User: The target is the MmcQ protein from Gammaproteobacteria.

Target sequence: MNTEQFFENIARQYGVSPDYPWKNTNACVFRHPNRKWFCVHMTVKNHQLGRAGDAEVDVVNVKARPETIGSLRSINGVLPAYHMNKEHWVSIVLQEIDTEILWQLVSDSHLLTA

Starting nanobody: ELQLVESGGGLVQAGGSLTVSCAASGSISSLLYMGWSRQAPGKERELVAEINSNGNTYYADTVKGRFTISRDNAKNTLYLQMNSLKPEDTAMYYCAARKSMGGNGGGYQYWGQGTQVTVSG

Predicted complex (target, then binder):
Amino acid sequence: MNTEQFFENIARQYGVSPDYPWKNTNACVFRHPNRKWFCVHMTVKNHQLGRAGDAEVDVVNVKARPETIGSLRSINGVLPAYHMNKEHWVSIVLQEIDTEILWQLVSDSHLLTA
Amino acid sequence: ELQLVESGGGLVQAGGSLTVSCAASGSISSLLYMGWSRQAPGKERELVAEINSNGNTYYADTVKGRFTISRDNAKNTLYLQMNSLKPEDTAMYYCAARKSMGGNGGGYQYWGQGTQVTVSG
């Protein structure tokens, strides 16, 4: 899934627009009405994720149940969380993840952060 | 570690105005969010206003049009101007901030001890 499709679908499914609290980056957050974060989007280089090369990829961070983190990381496109607590969050590479799995993980994060 | 200290609470008549302040122990210009939450006895804490690093604001429906959040980066101070106060606004008012992406949750990372606002009449 590309970033434009992700933003369009998250707006449609959750009725939210991205919020940009960082001054010098296009990283953004998607929030509940109570302002808790349930998803964070950023563009990063592969080497920042512990991967080879300088190619940019789009990552979404979502909250997951701690007991499922290990098994989630075995899914193609799911990595240890970038910048967030790795015991409670995972990073998802938008270009690599299966679309149905992506939306399931976003939905789970939305429920866990309510 | 960032510390937040509220002040300016007190007793005020219904229909009156009050400003509460939150002094931060460090720079607030790079904080992602700062906000005011309130808790009345026997009720859950509720977010009433929030401001992000870019100056964008949020208000709960119960206070919209009556309350104004603002900040002074030079003084490292967050404000809540409360106008047209009602007895229902009686609560402990807490300053809160989010500094970074880190931590376990999606909410605020730092909280003050609170300042009491009591609206009579």

Model: All structures and effects on binding here are computed predictions, with nothing measured in an assay.

User: Numbering each chain sequentially, what does Y58K/N104D do to the nanobody?

Model: It ranks far lower than the starting design, which stays the parent. Binder Y58 rests against target R35, while N104 lies against target H88 and hydrogen-bonds through its backbone to K63. The variant has no reliable predicted pose. Lysine near R35 could be repelled, but the two substitutions cannot be judged separately.

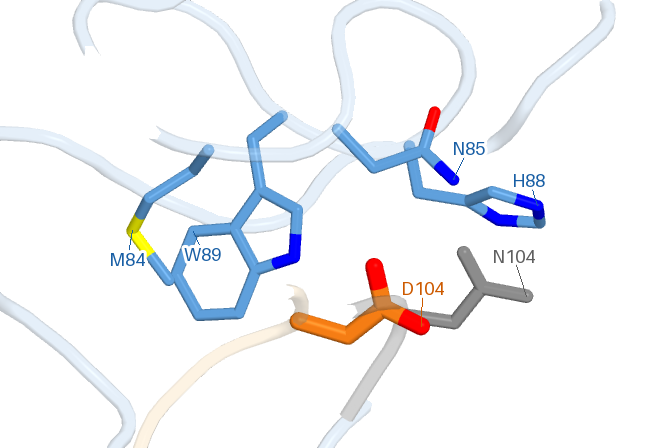
N104D laid onto the parent's pose near target M84, N85, H88 and W89, with the old side chain gray, the new one orange and target residues blue. Here and below, any dashes link polar atoms that lie close in one sampled model; the text goes by what most predictions agree on, which may be fewer bonds.

User: What about S53G/R98L?

Model: This variant ranks higher and becomes the parent. Binder position 53 gives up its hydrogen bond to the target P21 backbone, but neighboring N52 now sits against P21, and N54 gains a bond to the target W22 backbone. L98 meets target W37 as arginine did, although binder L32 and G106 lose interactions there. Glycine may let CDR2 settle differently, or removing a positive charge may suit this basic patch.

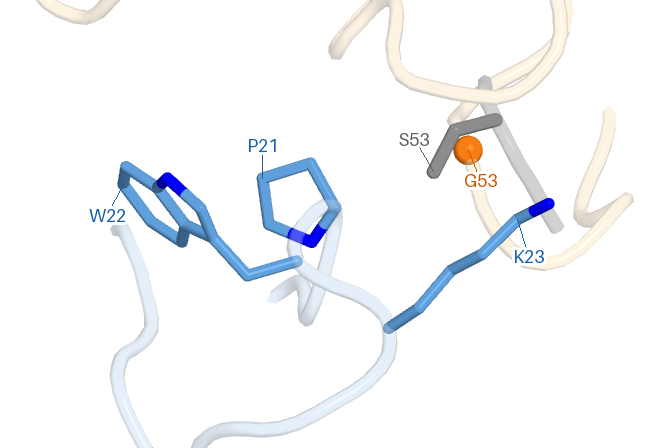
S53G beside target P21, W22 and K23.

User: How does S29T/L32P fare?

Model: It ranks about level with the parent and is not kept. The backbone hydrogen bond from binder position 29 to target K23 disappears, while P32 preserves leucine's contacts with target P21 and W22. Binder G53 gains a backbone bond to P21, which may offset the loss.

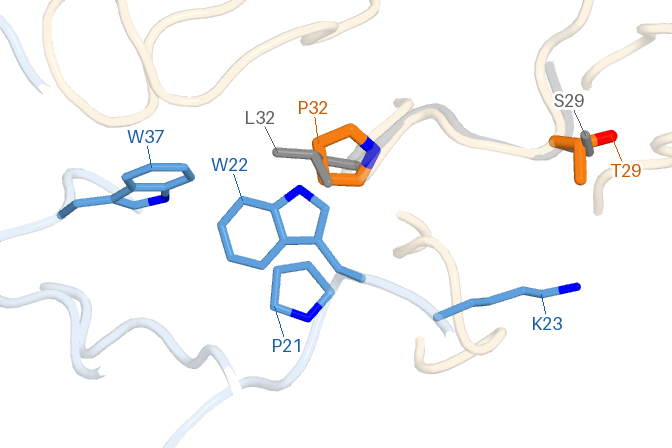
L32P and S29T near target P21, W22, K23 and W37.

User: And G103V/Y108F in CDR3?

Model: The ranking hardly moves, so the parent stays. Binder G103 grazes target M84, N85 and W89, and valine only brushes N85. Neither aromatic residue at binder position 108 makes lasting contact with the target, consistent with so little change.

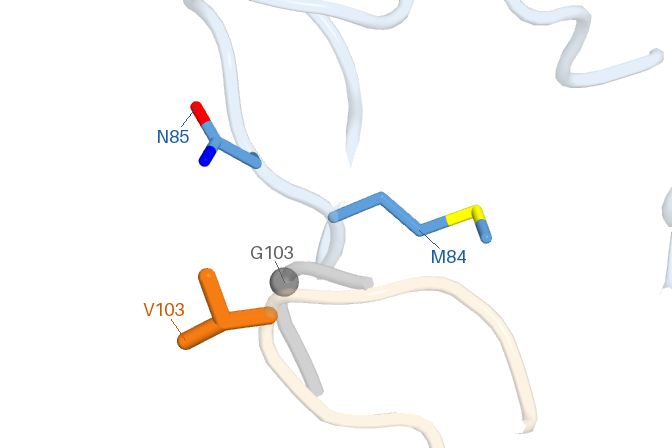
G103V beside target M84 and N85.

User: What happens with Y33H/N54G?

Model: It ranks far lower and is dropped. Binder Y33 hydrogen-bonds to target D19 and R31 and lies against P21 and W37, while binder N54 bonds to the backbone of target Y20 and W22. The variant cannot be placed with confidence. Histidine probably lacks tyrosine's reach, and glycine has no amide side chain, so either loss could matter.

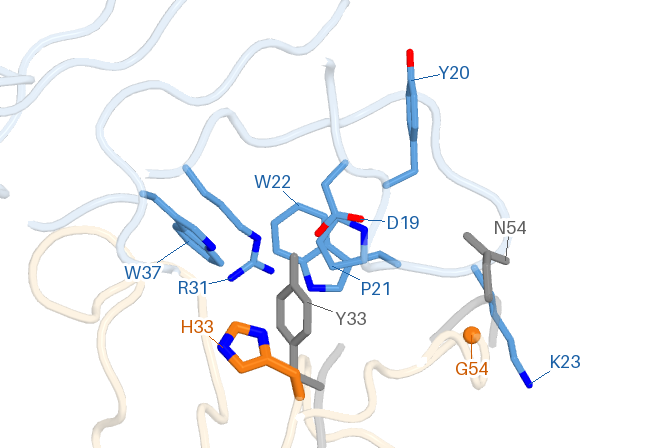
Y33H and N54G with target D19 through K23, R31 and W37.

User: Where does L32V/G103S land?

Model: Lower than the parent, which is retained. Binder V32 still meets target P21 and W22, and S103 presses against target N85, which glycine only skimmed. Binder S29 loses its backbone bond to target K23 as G53 gains one to target P21. That same exchange accompanies S29T/L32P without a penalty, so the contacts do not clearly explain the drop.

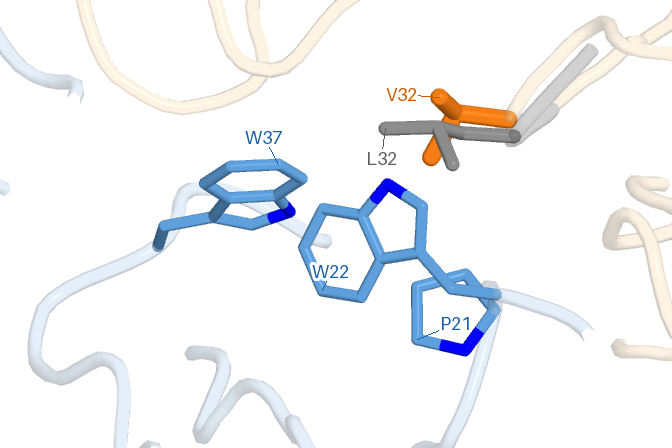
L32V near target P21, W22 and W37.

User: And L32F/G103S?

Model: This one ranks far lower and is also set aside. Binder F32 keeps contact with target W22 but loses P21. CDR2 gains bonds to the target backbone, while binder S29 loses target K23 and binder M101 loses target H83. Since the previous variant shares G103S, phenylalanine is less favored than valine here, perhaps because its bulk shifts the surrounding loops.

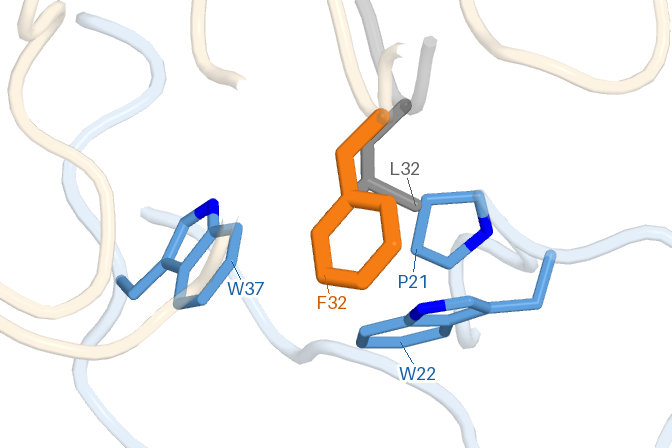
L32F near target P21, W22 and W37.

User: What does G105L/G106F do?

Model: It ranks much lower, leaving the parent in place. Both binder glycines lightly touch target W37, with G105 also near target M84 and W89. L105 finds no stable contact, and F106 lies against target K63. The larger side chains may reshape CDR3, though the responsibility could lie with either.

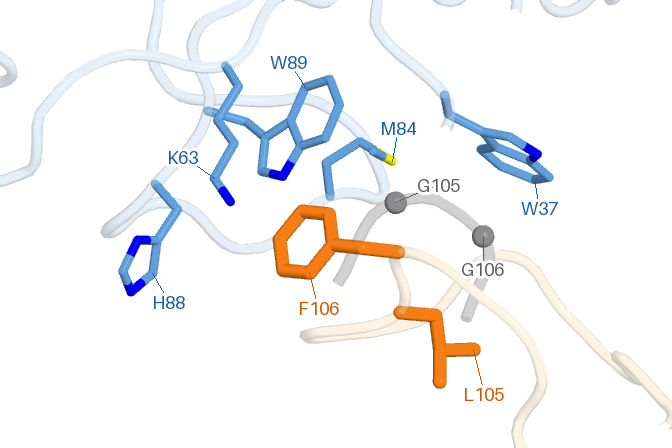
G106F and G105L among target W37, K63, M84, H88 and W89.

User: How about Y33W/E50D?

Model: The pair ranks far lower and is discarded. In the parent, binder E50 forms salt bridges with target R31 and R35, and binder Y33 bonds to target D19 and R31. No dependable pose emerges for the variant. Tryptophan lacks the hydroxyl and aspartate is shorter than glutamate, so keeping aromaticity and charge may not preserve this network's geometry.

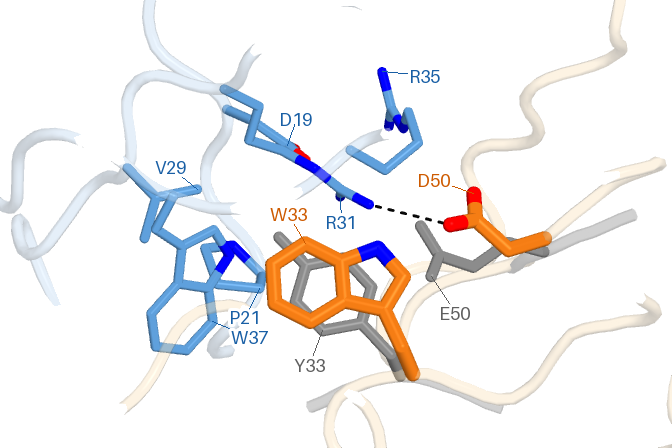
Y33W and E50D with target D19, P21, R31, R35 and W37.

User: What comes of G53S/G103A?

Model: It ranks lower, so both glycines stay. Binder S53 recovers its bond to the target P21 backbone and leans on K23, but binder N54 loses its bond to target W22. A103 only grazes target N85. This mirrors S53G/R98L and suggests that glycine at 53 helps position N54, although neither variant isolates it.

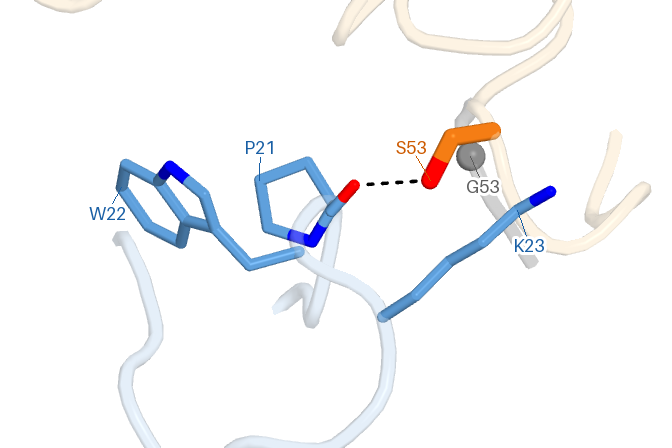
G53S beside target P21, W22 and K23.

User: And T57I/Y58K/M101R?

Model: This variant ranks lower and is not carried forward. Binder M101 fills a largely hydrophobic pocket formed by target W22, W37, V40, M42, H83 and M84. Arginine keeps only W22 and H83, hydrogen-bonding to the latter. Binder K58 trades tyrosine's contact with target R35 for a place near positively charged R31, and position 57 stays off the interface. Both new charges plausibly fit their surroundings poorly.

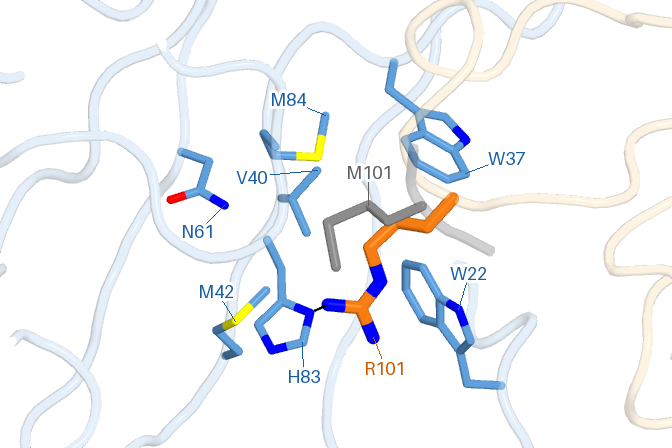
M101R among target W22, W37, V40, M42, H83 and M84.

User: How does L98F/M101Y/G105M compare?

Model: It ranks far lower, and the parent stands. Binder F98 keeps leucine's contact with target W37, and M105 sits more fully against target W37, M84 and W89 than glycine did. Y101 retains much of the pocket but loses target V40 and M42. Crowding around W37 is possible, but the contacts alone do not account for so large a fall.

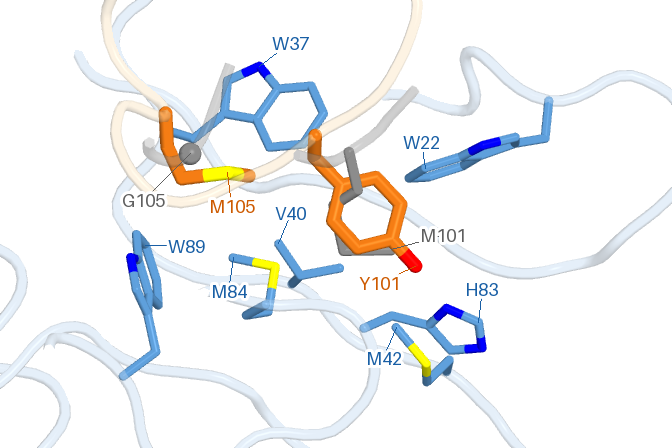
M101Y and G105M with target W22, W37, V40, M42, H83, M84 and W89.

User: What about M101P/G107T/Y108F?

Model: It ranks higher and takes over as the parent. Binder P101 keeps target W22, W37 and M84 while giving up V40, M42 and H83, and the binder G103 backbone gains a hydrogen bond to target W89. Positions 107 and 108 make no persistent target contact before or after. Proline may stiffen CDR3 in a useful shape, but the gain belongs to the set. Filling the whole pocket appears unnecessary.

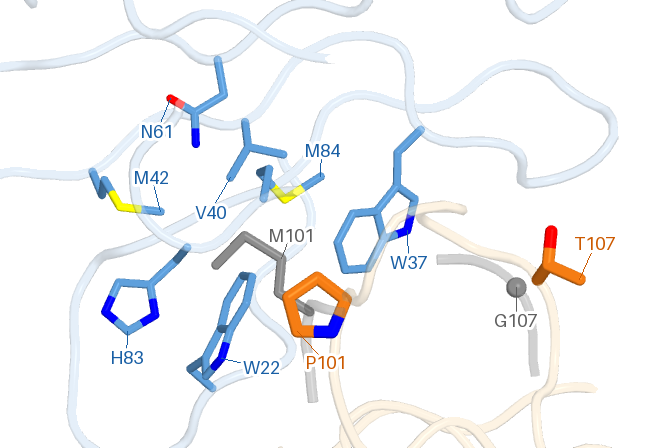
M101P and G107T with target W22, W37, V40, M42, H83 and M84.

User: What is the result of E50N/G102Y?

Model: A far lower rank, so neither is kept. Neutral asparagine cannot reproduce binder E50's salt bridges to target R31 and R35, and tyrosine adds bulk where binder G102 skims target H83, M84 and N85. With the variant's pose uncertain, both explanations remain inferences.

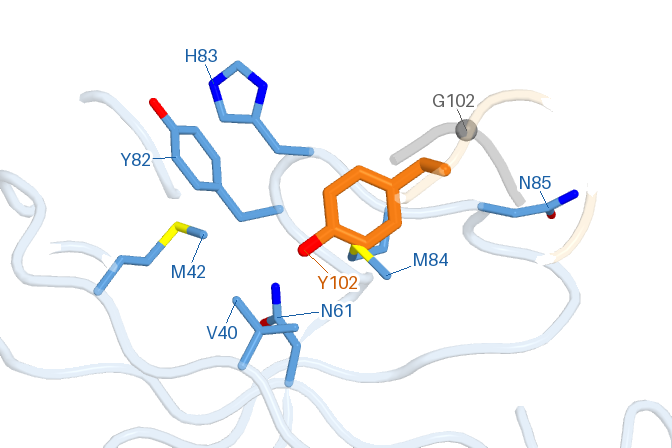
G102Y laid onto the parent's pose near target Y82, H83, M84 and N85.

User: And G53I/N54V?

Model: It ranks much lower and is dropped. Binder G53 barely meets target P21 and K23, while N54 bonds to the backbone of target Y20 and W22. The variant has no trustworthy placement. Valine's side chain cannot supply those bonds, and branched residues may also strain this turn.

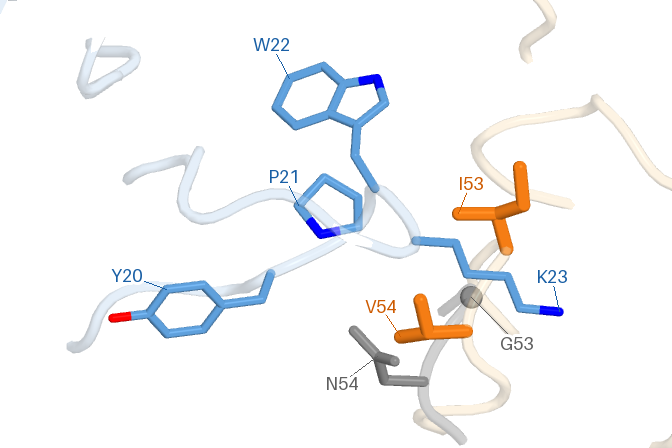
N54V and G53I beside target Y20, P21, W22 and K23.

User: How does N54F/P101Y do?

Model: Again the variant ranks far lower, and the parent holds. Phenylalanine removes the binder N54 amide that engages target Y20 and W22, and tyrosine replaces the compact proline against target W22, W37 and M84. The new contacts cannot be predicted reliably, but both substitutions echo earlier unfavorable combinations.

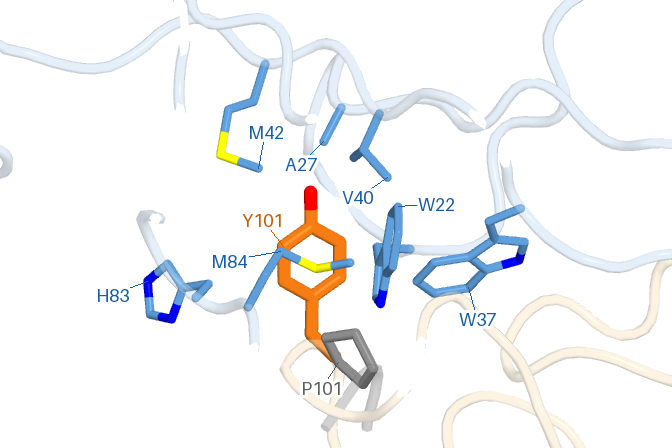
P101Y among target W22, W37, V40, M42, H83 and M84.

User: What about Y33Q/N52W?

Model: That ranks far lower too and is rejected. Binder Y33 and N52 both hydrogen-bond to target D19 and rest on P21, with Y33 also engaging target R31 and W37. No convincing pose is found. Glutamine probably cannot replace the ring's packing, and tryptophan may be too large beside D19.

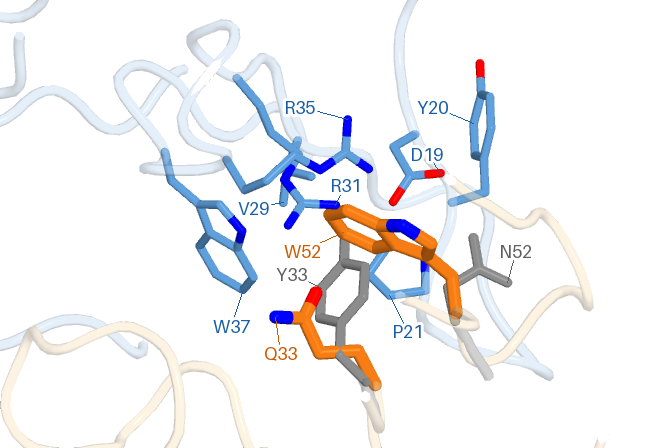
N52W and Y33Q laid onto the parent's pose near target D19, P21, R31 and W37.

User: And G103V/G106Y?

Model: This variant ranks higher and becomes the parent. Where glycine only brushed target W37, binder Y106 lies against target R31, R35, K36 and W37. Binder V103 keeps the backbone bond to target W89 and adds contact with H88. Binder Y33 gains a hydrogen bond to W37, while L98 loses W37 and P101 loses target W22.

Tyrosine suits a basic, aromatic patch, and G103V made little difference alongside Y108F, so Y106 is the likelier contributor, though it is not isolated. The contrast with G105L/G106F could reflect the hydroxyl, the retained G105 or the changed parent.

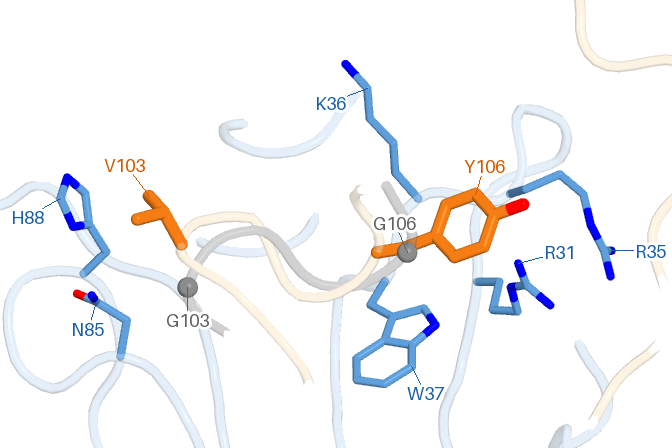
G103V and G106Y with target R31, R35, K36, W37, N85 and H88.

User: Which design is best overall?

Model: The one carrying S53G/R98L/M101P/G103V/G106Y/G107T/Y108F. It ranks far higher than the start, and its interface is predicted with confidence.

Final sequence: ELQLVESGGGLVQAGGSLTVSCAASGSISSLLYMGWSRQAPGKERELVAEINGNGNTYYADTVKGRFTISRDNAKNTLYLQMNSLKPEDTAMYYCAALKSPGVNGYTFQYWGQGTQVTVSG

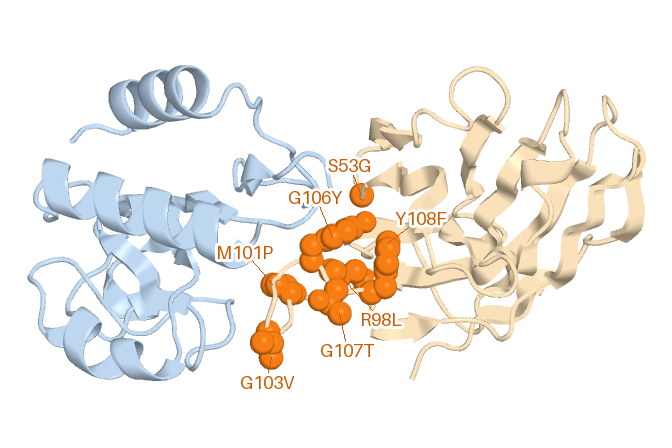
The whole final complex, with the target pale blue, the binder pale orange and side chains that differ from the start as orange spheres.

User: What does this target want from a binder?

Model: The predictions favor a precise polar core: binder Y33 bonding to target D19, R31 and W37, binder E50 pairing with target R31 and R35, and asparagines at 52 and 54 engaging target D19 and the Y20 and W22 backbone. Glycine at 53 appears to support that arrangement. Around it, they favor leucine or proline at binder 32 against target P21 and W22, and tyrosines at 58 and 106 against target R35. In CDR3, compact nonpolar P101 meets target W37 and M84, V103 meets target H88 and W89, and N104 bonds to target K63.

They disfavor combinations that replace binder Y33, E50 or N54, put positive charge at 58 or 101, place aromatic rings at 32 or 101, or enlarge G105. Because the substitutions come in groups, these preferences are firmer for the combinations than for any single position.